Nanobody substitutions against the acidic strand and N-terminal helix of LolB

The binder covers a patch of the target where a strand rich in acidic residues runs beside a helix that is also largely acidic, with a few nonpolar side chains set between the charges. The target is LolB, an outer-membrane lipoprotein from Nevskiaceae, which in bacteria helps place other lipoproteins in the outer membrane. The binder is a nanobody of 117 residues. Structures and outcomes alike are computed, not measured; they are likely but remain untested.

Target sequence: MKSRLIMTMAALTLLGGCAGMVRKNEPKTAEDHWDVRSEQLQKIDRFLMQARGSYGRLVPVKTDLRWQQNADGSFDLRVAGPFGIGATTITGTPDNVQVRSRGNTYQSNNPEQWIQDKMGWTLPLAGLRFWILGMPSPHSDADIDLDREGRVLTLEQDGWTLNYTEYQKAGSHQLPRKFDVSNSDVKLKIVVDSWNDLP

Starting binder sequence: QVQLVESGGGLVQAGDSLRLSCAASGRYSIFSDMGWFRQAPGKERERVASIKFLLGTTDYADSVKGRFTISRDNAKRTLYLQMNTLKPEDTAVYYCAARRLKKPWYWGQGTQVTVSS

Structure prediction before any mutation:
Amino acid sequence: MKSRLIMTMAALTLLGGCAGMVRKNEPKTAEDHWDVRSEQLQKIDRFLMQARGSYGRLVPVKTDLRWQQNADGSFDLRVAGPFGIGATTITGTPDNVQVRSRGNTYQSNNPEQWIQDKMGWTLPLAGLRFWILGMPSPHSDADIDLDREGRVLTLEQDGWTLNYTEYQKAGSHQLPRKFDVSNSDVKLKIVVDSWNDLP
Amino acid sequence: QVQLVESGGGLVQAGDSLRLSCAASGRYSIFSDMGWFRQAPGKERERVASIKFLLGTTDYADSVKGRFTISRDNAKRTLYLQMNTLKPEDTAVYYCAARRLKKPWYWGQGTQVTVSS
């Protein structure tokens, strides 16, 4: 049972308690803070994220990242090396994307497998759409550890491990600034420079 | 690092209700799976009810469907089992349990529920 958002009537009070008798139902635990936070994060259906990252475990490759998420579920993700070299764009929905790379255009209804097969990248697109917001994907079970404010510190989902080391103010939200995404084969480290177009 | 402590057990008559509580302490962790199990003397421990955190899916043993309800209160870090219309067959030690994905269950110490006819 959640007790947040209970409005108390201003009422006549006796003996020094008038304003003090009005109680707010503030979150009391990290888990209760997460309940409030997760409801707000779920409402974020659009954004523009601009970030820098590195990809790989042995010889990390530095990249620039731009993620435009649209409210209708479509997205535009651009990944580029230094000075824009090797830019690849992925547009569409998680189940059907167009990939543009090195002057060629490809279509795929299995984009994660296509990208791994053709580019050698393991890129967990379906999960990332939510993980970049500091929340688990709603489509499967996850394990989460929280800080005292109910923000995700670690997340395990779909065979991936995420560590969130820094958060930043983004409009009315607190969204990740620094985090990594890894499995046994790969590690993706992300530093988010800006969040825009938030609802 | 998380400790689970059950309470709310006791002796009641058939038809009564009880609410079991399981308080969590330690790390601020959200487990993918939480539930209640029970073990009667001479029997194997059995699942009574479980709840998945993110999916919200609950699951109940056939013997308790419609009578028991599992729920959670994050403000109190507490898992509940509301047991209505108790029967002598419900007599058992009840255990709170939690686990991370693909890991063994972590157990509380148990609380005795005894239902007399």
């Amino acid at each position: 049972m959640k007790s947040r958002l209970i409005m108390t009537m201003a009422a006549l009070t006796l003996l020094g308690g008038c304003a003090g008798m009005v109680r707010k139902n503030e979150p009391k635990t990290a888990e209760d803070h997460w309940d409030v936070r997760s409801e707000q994060l779920q409402k974020i259906d659009r954004f523009l994220m601009q970030a820098r990252g590195s990809y790989g475990r042995l010889v990390p490759v530095k990249t620039d990242l731009r993620w435009q998420q649209n409210a209708d579920g479509s997205f535009d993700l651009r990944v580029a090396g230094p000075f824009g070299i090797g830019a690849t764009t992925i547009t569409g929905t998680p189940d059907n994307v167009q990939v543009r790379s090195r002057g060629n255009t490809y279509q795929s209804n299995n984009p994660e497998q296509w990208i791994q097969d053709k580019m050698g990248w393991t890129l967990p697109l379906a999960g990332l759409r939510f993980w970049i917001l500091g929340m688990p994907s709603p489509h499967s079970d996850a394990d989460i550890d929280l800080d005292r404010e109910g923000r995700v510190l670690t997340l395990e989902q779909d065979g991936w491990t995420l560590n969130y080391t820094e958060y930043q103010k983004a409009g009315s939200h607190q969204l990740p600034r620094k985090f990594d995404v890894s499995n046994s084969d790969v590690k993706l480290k992300i530093v988010v420079d800006s969040w825009n177009d938030l609802p | 690092q998380v400790q689970l402590v059950e309470s709310g057990g006791g002796l009641v008559q058939a038809g009564d209700s009880l609410r079991l509580s399981c308080a969590a302490s330690g790390r601020y962790s959200i487990f993918s799976d939480m539930g209640w199990f029970r073990q009667a003397p001479g029997k194997e421990r059995e699942r009574v009810a479980s709840i998945k955190f993110l999916l919200g899916t609950t699951d109940y043993a056939d013997s308790v469907k419609g009578r028991f309800t599992i729920s959670r209160d994050n403000a109190k870090r507490t898992l509940y089992l509301q047991m209505n219309t108790l029967k002598p067959e419900d007599t058992a030690v009840y255990y709170c349990a939690a686990r991370r994905l693909k890991k063994p269950w972590y157990w509380g110490q148990g609380t005795q529920v005894t239902v007399s006819s």

Residues are numbered sequentially along each chain. On the target, the acidic strand supplies D143 and D145, alternating with I144 and L146, and the loop before it supplies D141 and A142. The helix supplies A30, E31, D32, W34 and D35. In the starting binder, CDR1 lies along the strand: Y28 and I30 pair with it through their backbones and pack on nonpolar target residues, while R27 forms a salt bridge with D145. K52 in CDR2 and R100 in CDR3 form salt bridges with D141 and D145. Framework residues N74, A75 and R77 meet the helix. Each step below is compared with the parent sequence, the best design up to that point.

If we introduce K52->F and F53->L together, what we will see is much looser predicted binding. Both residues sit in CDR2. K52 forms a salt bridge with target D141, and F53 makes only slight contact with target W34. With both replaced, the binder can no longer be placed reliably on the target. Phenylalanine has no charge to offer D141, which probably contributes, but the pair is not separated. The parent sequence is unchanged.

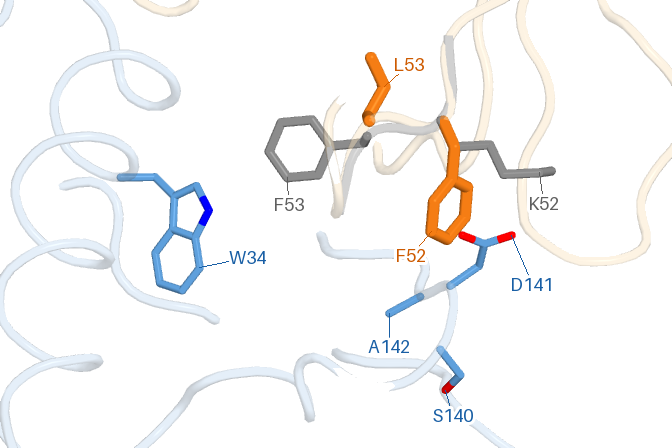
K52->F and F53->L laid onto the earlier pose, near target W34, S140, D141 and A142, with the old side chains gray, the new ones orange and the target blue. These views use one predicted model apiece and draw its polar contacts as dashes; the text counts only contacts that most of the models share.

Carrying Y28->N, the binder is predicted to bind the target far less readily. Y28, in CDR1, packs on target A30, L146 and R148, hydrogen-bonds to R148 and pairs with L146 backbone to backbone. The variant yields no dependable complex. Asparagine is smaller and lacks the aromatic ring, so a loss of packing is a plausible cause. The starting binder remains the parent sequence.

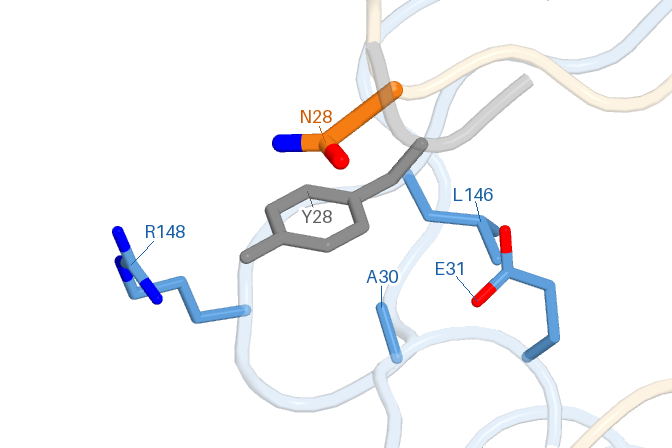
Y28->N laid onto the earlier pose, with target A30, E31, L146 and R148.

The binding call for Y28->F against the target is a large predicted loss. The site and its contacts are those of the previous step, but here the aromatic ring is kept and only the hydroxyl goes. Again no trustworthy placement emerges. The likely inference is that the polar end of tyrosine, beside target R148, matters in this parent sequence, which is retained.

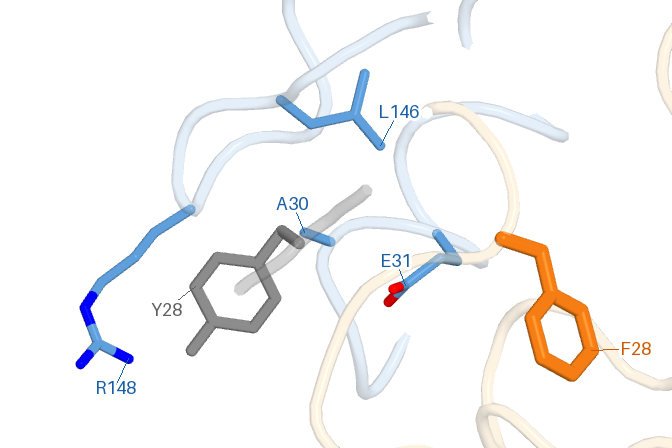
Y28->F laid onto the earlier pose, with target A30, E31, L146 and R148.

What the L101->R variant does to binding, relative to the parent sequence, is reduce it greatly, by prediction. L101, in CDR3, packs on target D141 and A142, and its backbone hydrogen-bonds to D143. Arginine might seem suited to such acidic surroundings, yet the predicted complex loses its definition. A plausible reason is that a long charged side chain is a poor substitute for a compact nonpolar one against A142. The substitution is not kept.

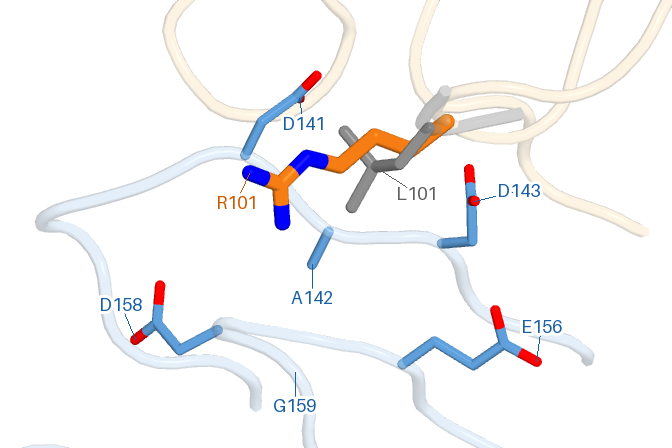
L101->R beside target D141, A142, D143, E156, D158 and G159.

Following S29->H, the complex with the target is predicted to be far less stable. S29 is a small CDR1 residue that hydrogen-bonds to target D145. Histidine leaves the binding arrangement unresolved, so no replacement contact can be read. Its larger side chain may fit poorly here. The parent sequence stands.

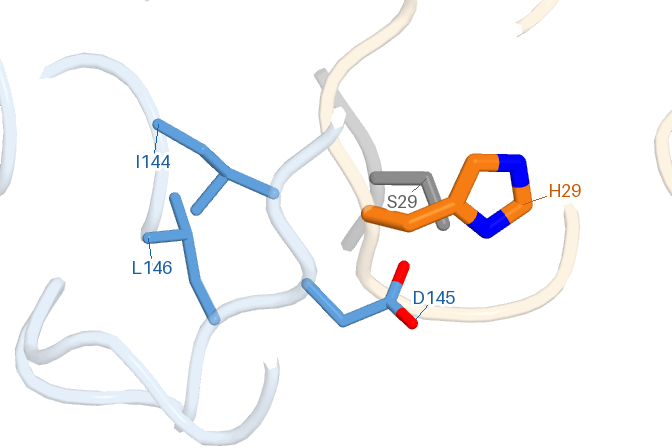
S29->H laid onto the earlier pose, with target I144, D145 and L146.

The interface with the target after Y28->L and I30->V is plausibly much less stable, as predicted. Both residues lie in CDR1. Y28 has the contacts already described, and I30 packs on target W34 and L146 while pairing with I144 through its backbone. Neither new residue has a reliable position on the target. Leucine lacks tyrosine's polar group and valine is smaller than isoleucine; either change could weaken the site, and the step does not say which matters more. Neither is carried forward.

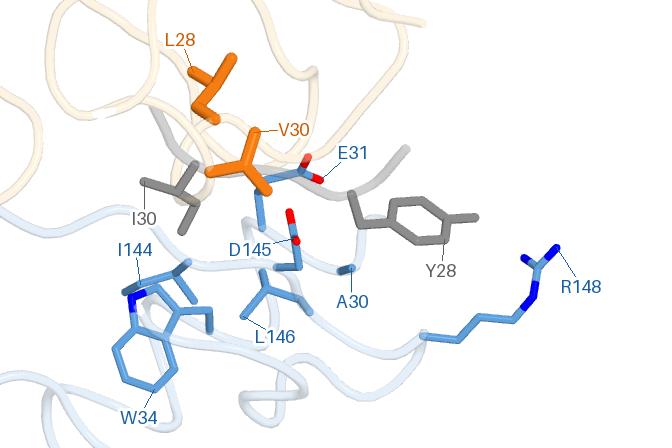
Y28->L and I30->V laid onto the earlier pose, with target A30, E31, W34, I144, D145, L146 and R148.

If we introduce I30->Y with L101->I, what we will see is much looser predicted binding. I30 packs on target W34 and L146 from CDR1; L101 packs on D141 and A142 from CDR3. The pair leaves the binder without a credible docked position. Tyrosine is bulkier and more polar than isoleucine, which may suit this nonpolar contact badly, whereas leucine to isoleucine is a mild change. Even so, the share of each is unknown, and the parent sequence stays.

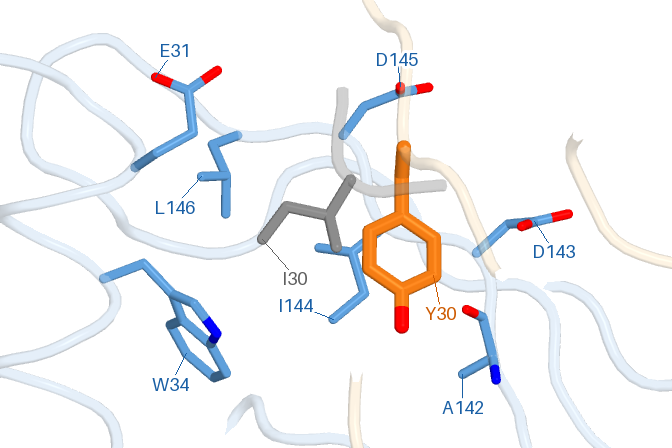
I30->Y laid onto the earlier pose, with target E31, W34, A142, D143, I144, D145 and L146.

Carrying Y28->V, the binder is predicted to bind the target far less readily. Valine removes both the ring that packs on target A30, L146 and R148 and the polar group near R148. The complex is again too uncertain to interpret. Loss of size and polarity together is the simplest inference, in line with the other replacements of Y28 so far. The parent sequence is kept.

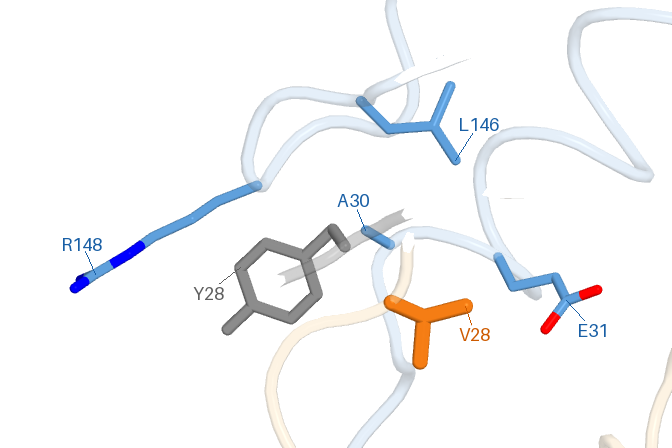
Y28->V beside target A30, E31, L146 and R148.

The binding call for S29->T against the target is no predicted change. Threonine, like serine, is small and carries a hydroxyl, and it keeps the hydrogen bond to target D145. That likeness probably explains the steady result. With no gain to justify it, the substitution is left out of the parent sequence.

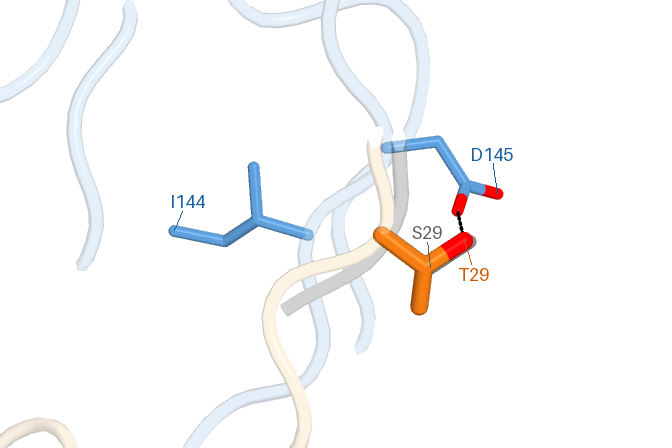
S29->T beside target I144 and D145.

What the Y28->N and L55->R variant does to binding, relative to the parent sequence, is improve it, by prediction. N28 still packs on target A30 and L146 and keeps the backbone pairing with L146, but gives up both contacts with R148. In CDR2, residue 55 touches target P138 and D141 only slightly, before and after. Because Y28->N alone gives a large predicted loss, L55->R is what turns the outcome around in the N28 background. Its positive charge near D141 is a likely reason, though the contacts show little change. Both substitutions enter the parent sequence.

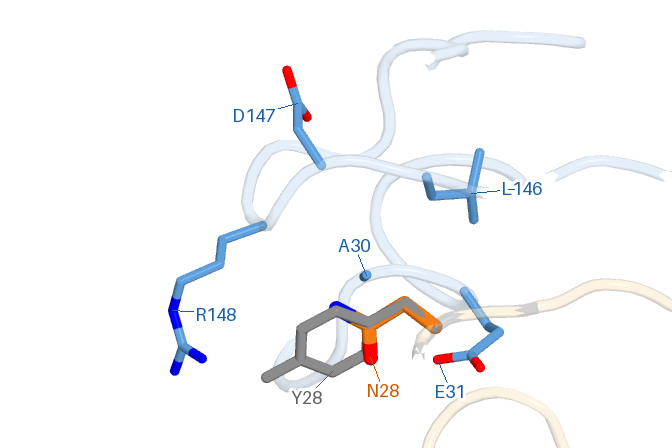
Y28->N beside target A30, E31, L146, D147 and R148.

Following F31->P, the complex with the target is predicted to be more stable. This CDR1 residue only grazes target A142 and D143, and proline does the same, so its own contacts do not explain the gain. Elsewhere, K52 now packs on target D141 and R100 adds a salt bridge with D143, while R77 loses its packing on target T29. The better charge pairing may account for part of the result. P31 joins the parent sequence.

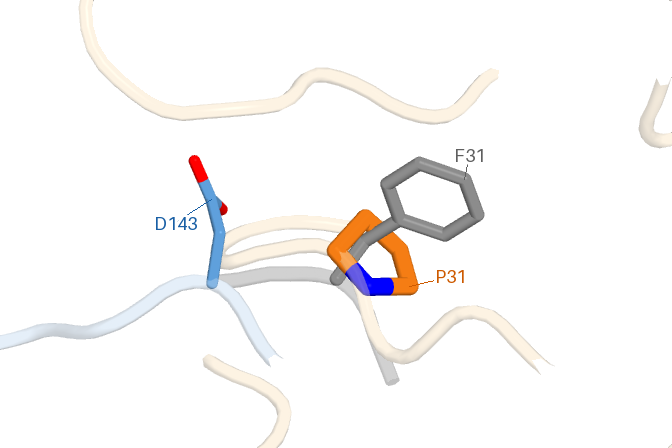
F31->P, with the old binder laid onto the new pose, beside target D143.

The interface with the target after K52->R and L101->I is plausibly less stable, as predicted. Both new residues hold the contacts of the old ones: R52 packs on and forms a salt bridge with target D141, and I101 packs on D141, A142 and D143 with its backbone hydrogen bond to D143. What disappears is the salt bridge from R55 to D141 and the packing of A75 on target D32. Two arginines may be competing for one aspartate, but the pair is not separated. The parent sequence is unchanged.

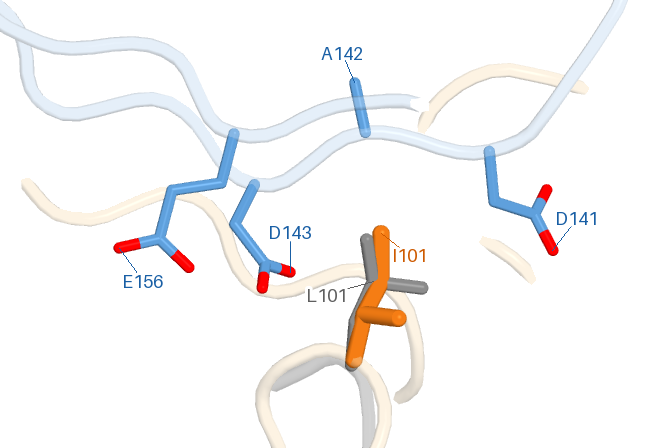
L101->I beside target D141, A142, D143 and E156.

If we introduce S29->Y, what we will see is looser predicted binding. Tyrosine packs on target D145 where serine hydrogen-bonds to it, and the whole binder shifts. R27 trades its salt bridge with D145 for one with E31, R77 gains one with D32, and N28 loses its packing on A30 and L146. The bulk of tyrosine probably forces the move, and the new salt bridges do not make up for it. S29 stays.

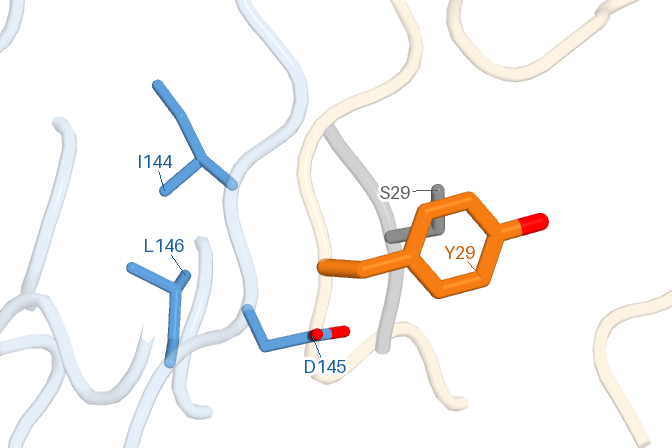
S29->Y beside target I144, D145 and L146.

Carrying F53->P and L101->I, the binder is predicted to bind the target more readily. F53 packs on target E31, and P53 has no lasting contact. I101 keeps the contacts of L101 and adds packing on E156. R55 gains packing on S140, but S29 exchanges its hydrogen bond to D145 for packing, S32 loses its backbone hydrogen bond to D143, L54 loses P136, and binder D33 comes near the like-charged D141. This mixed list does not explain the gain, nor does it show which substitution brings it. Both are carried forward.

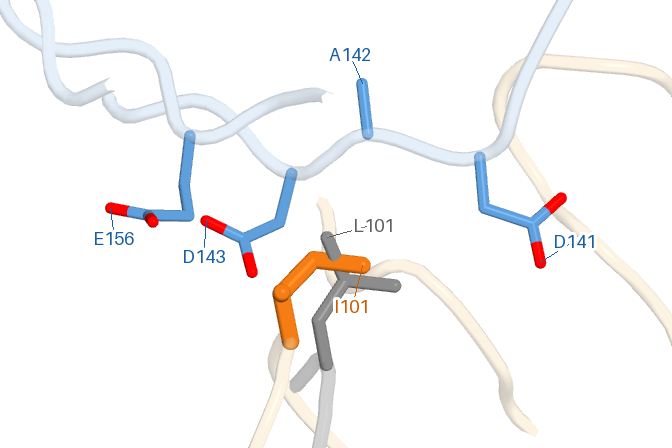
L101->I beside target D141, A142, D143 and E156.

The binding call for S29->T with D33->A against the target is no predicted change. In the binder, T29 hydrogen-bonds to target D145 where S29 packs on it, and A33 removes the like charge near D141. R55 also gains packing on D141. Against this, N74 loses its backbone hydrogen bond to the target's own T29, and R77 loses its packing there. Gains and losses may simply offset each other. The parent sequence stays as it is.

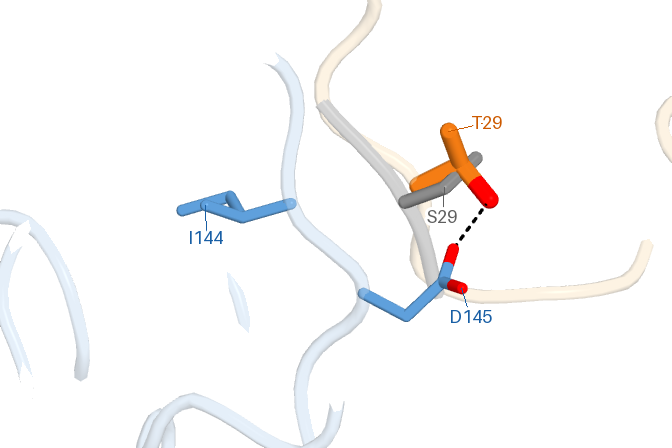
S29->T beside target I144 and D145.

What the P31->R and L54->G variant does to binding, relative to the parent sequence, is reduce it greatly, by prediction. P31 contributes only slight contact with target A142 and D143, while L54, in CDR2, packs on A142 and I144. The altered binder has no clear seat on the target. Glycine has no side chain with which to replace leucine's nonpolar packing, a likely part of the loss; the effect of R31 cannot be separated from it. Neither substitution is kept.

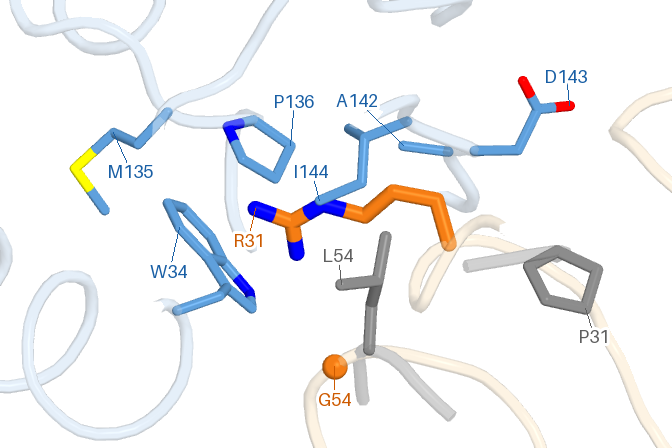
P31->R and L54->G laid onto the earlier pose, with target W34, M135, P136, A142, D143 and I144.

Following N28->M and R100->K, the complex with the target is predicted to be equally stable. M28 retains the backbone pairing with L146 and packs on A30, D147 and R148 instead of A30 and L146. K100 keeps its packing on D143 and both salt bridges, to D143 and D145, as expected from its equal charge. S29 gains a backbone hydrogen bond to E31 while I30 loses packing there. The parent sequence is retained.

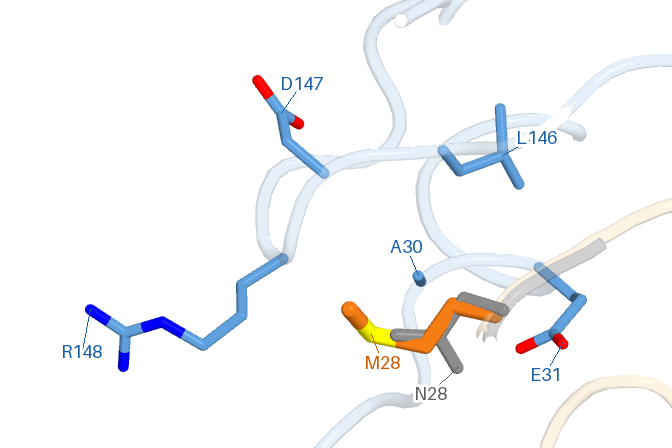
N28->M beside target A30, E31, L146, D147 and R148.

The interface with the target after P31->T and R55->L is plausibly much less stable, as predicted. T31 makes the same slight contact as P31. L55 packs on target S140 and D141 but cannot form the salt bridge that R55 has with D141. S32 and R77 gain contacts with the strand and helix, yet N28 loses L146, and I30 loses both W34 and L146. The missing charge at position 55 is a likely contributor, although the two substitutions come together. The parent sequence does not change.

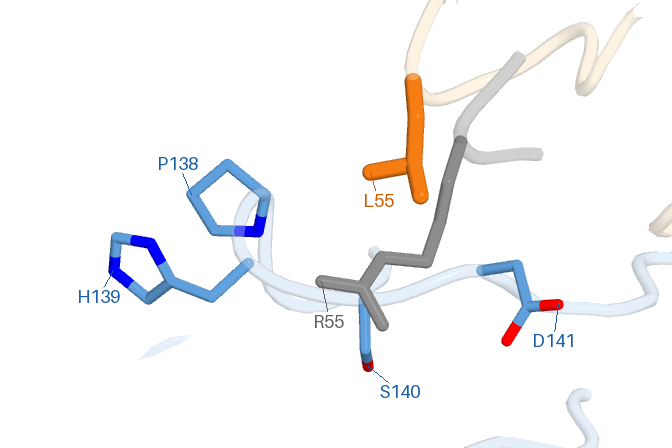
R55->L beside target P138, H139, S140 and D141.

The best design overall is therefore the parent sequence after F53->P and L101->I. It differs from the starting binder by Y28->N, F31->P, F53->P, L55->R and L101->I, and its predicted improvement over that start is large.

Final binder sequence: QVQLVESGGGLVQAGDSLRLSCAASGRNSIPSDMGWFRQAPGKERERVASIKPLRGTTDYADSVKGRFTISRDNAKRTLYLQMNTLKPEDTAVYYCAARRIKKPWYWGQGTQVTVSS

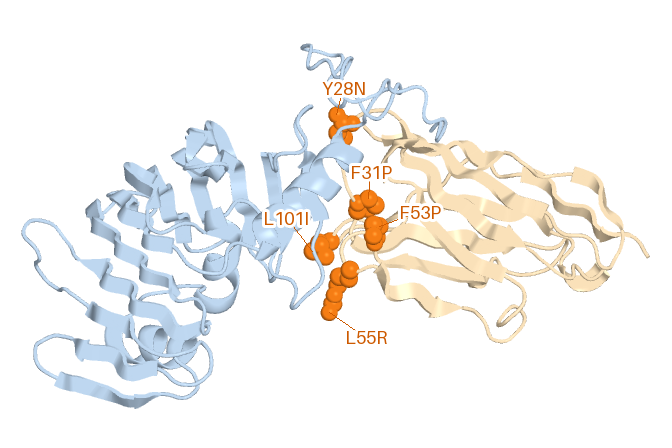
The whole final complex, with the target pale blue, the binder pale orange and the side chains that differ from the start shown as orange spheres.

For this target, the predictions favor a binder that answers acidic residues with positive charge and fills the gaps between them with compact nonpolar side chains. Positions 52, 55 and 100 carry the charge, facing D141, D143 and D145. Lysine is the safer choice at 52, since the variants with phenylalanine or arginine there both fall, though each has a second substitution. Arginine at 55 has the clearest support, because it rescues N28. At 100, arginine and lysine appear interchangeable, at least alongside the change at 28.

Positions 30, 54 and 101 carry the nonpolar contacts. Isoleucine at 30 and leucine at 54 are best left alone, although their replacements are tested only in pairs. At 101, arginine is predicted to be harmful, while isoleucine does well or badly depending on what accompanies it. Position 29 needs a small side chain: serine and threonine serve equally, and histidine and tyrosine do not.

Position 28 depends on its surroundings. In the starting binder no replacement of tyrosine succeeds alone, yet asparagine works once R55 is present, and methionine is then tolerated together with K100. Proline at 31 is favored on its own evidence; proline at 53 is supported only together with I101. The predictions advise against bulk at 29, charge at 101 and the loss of positive charge facing D141.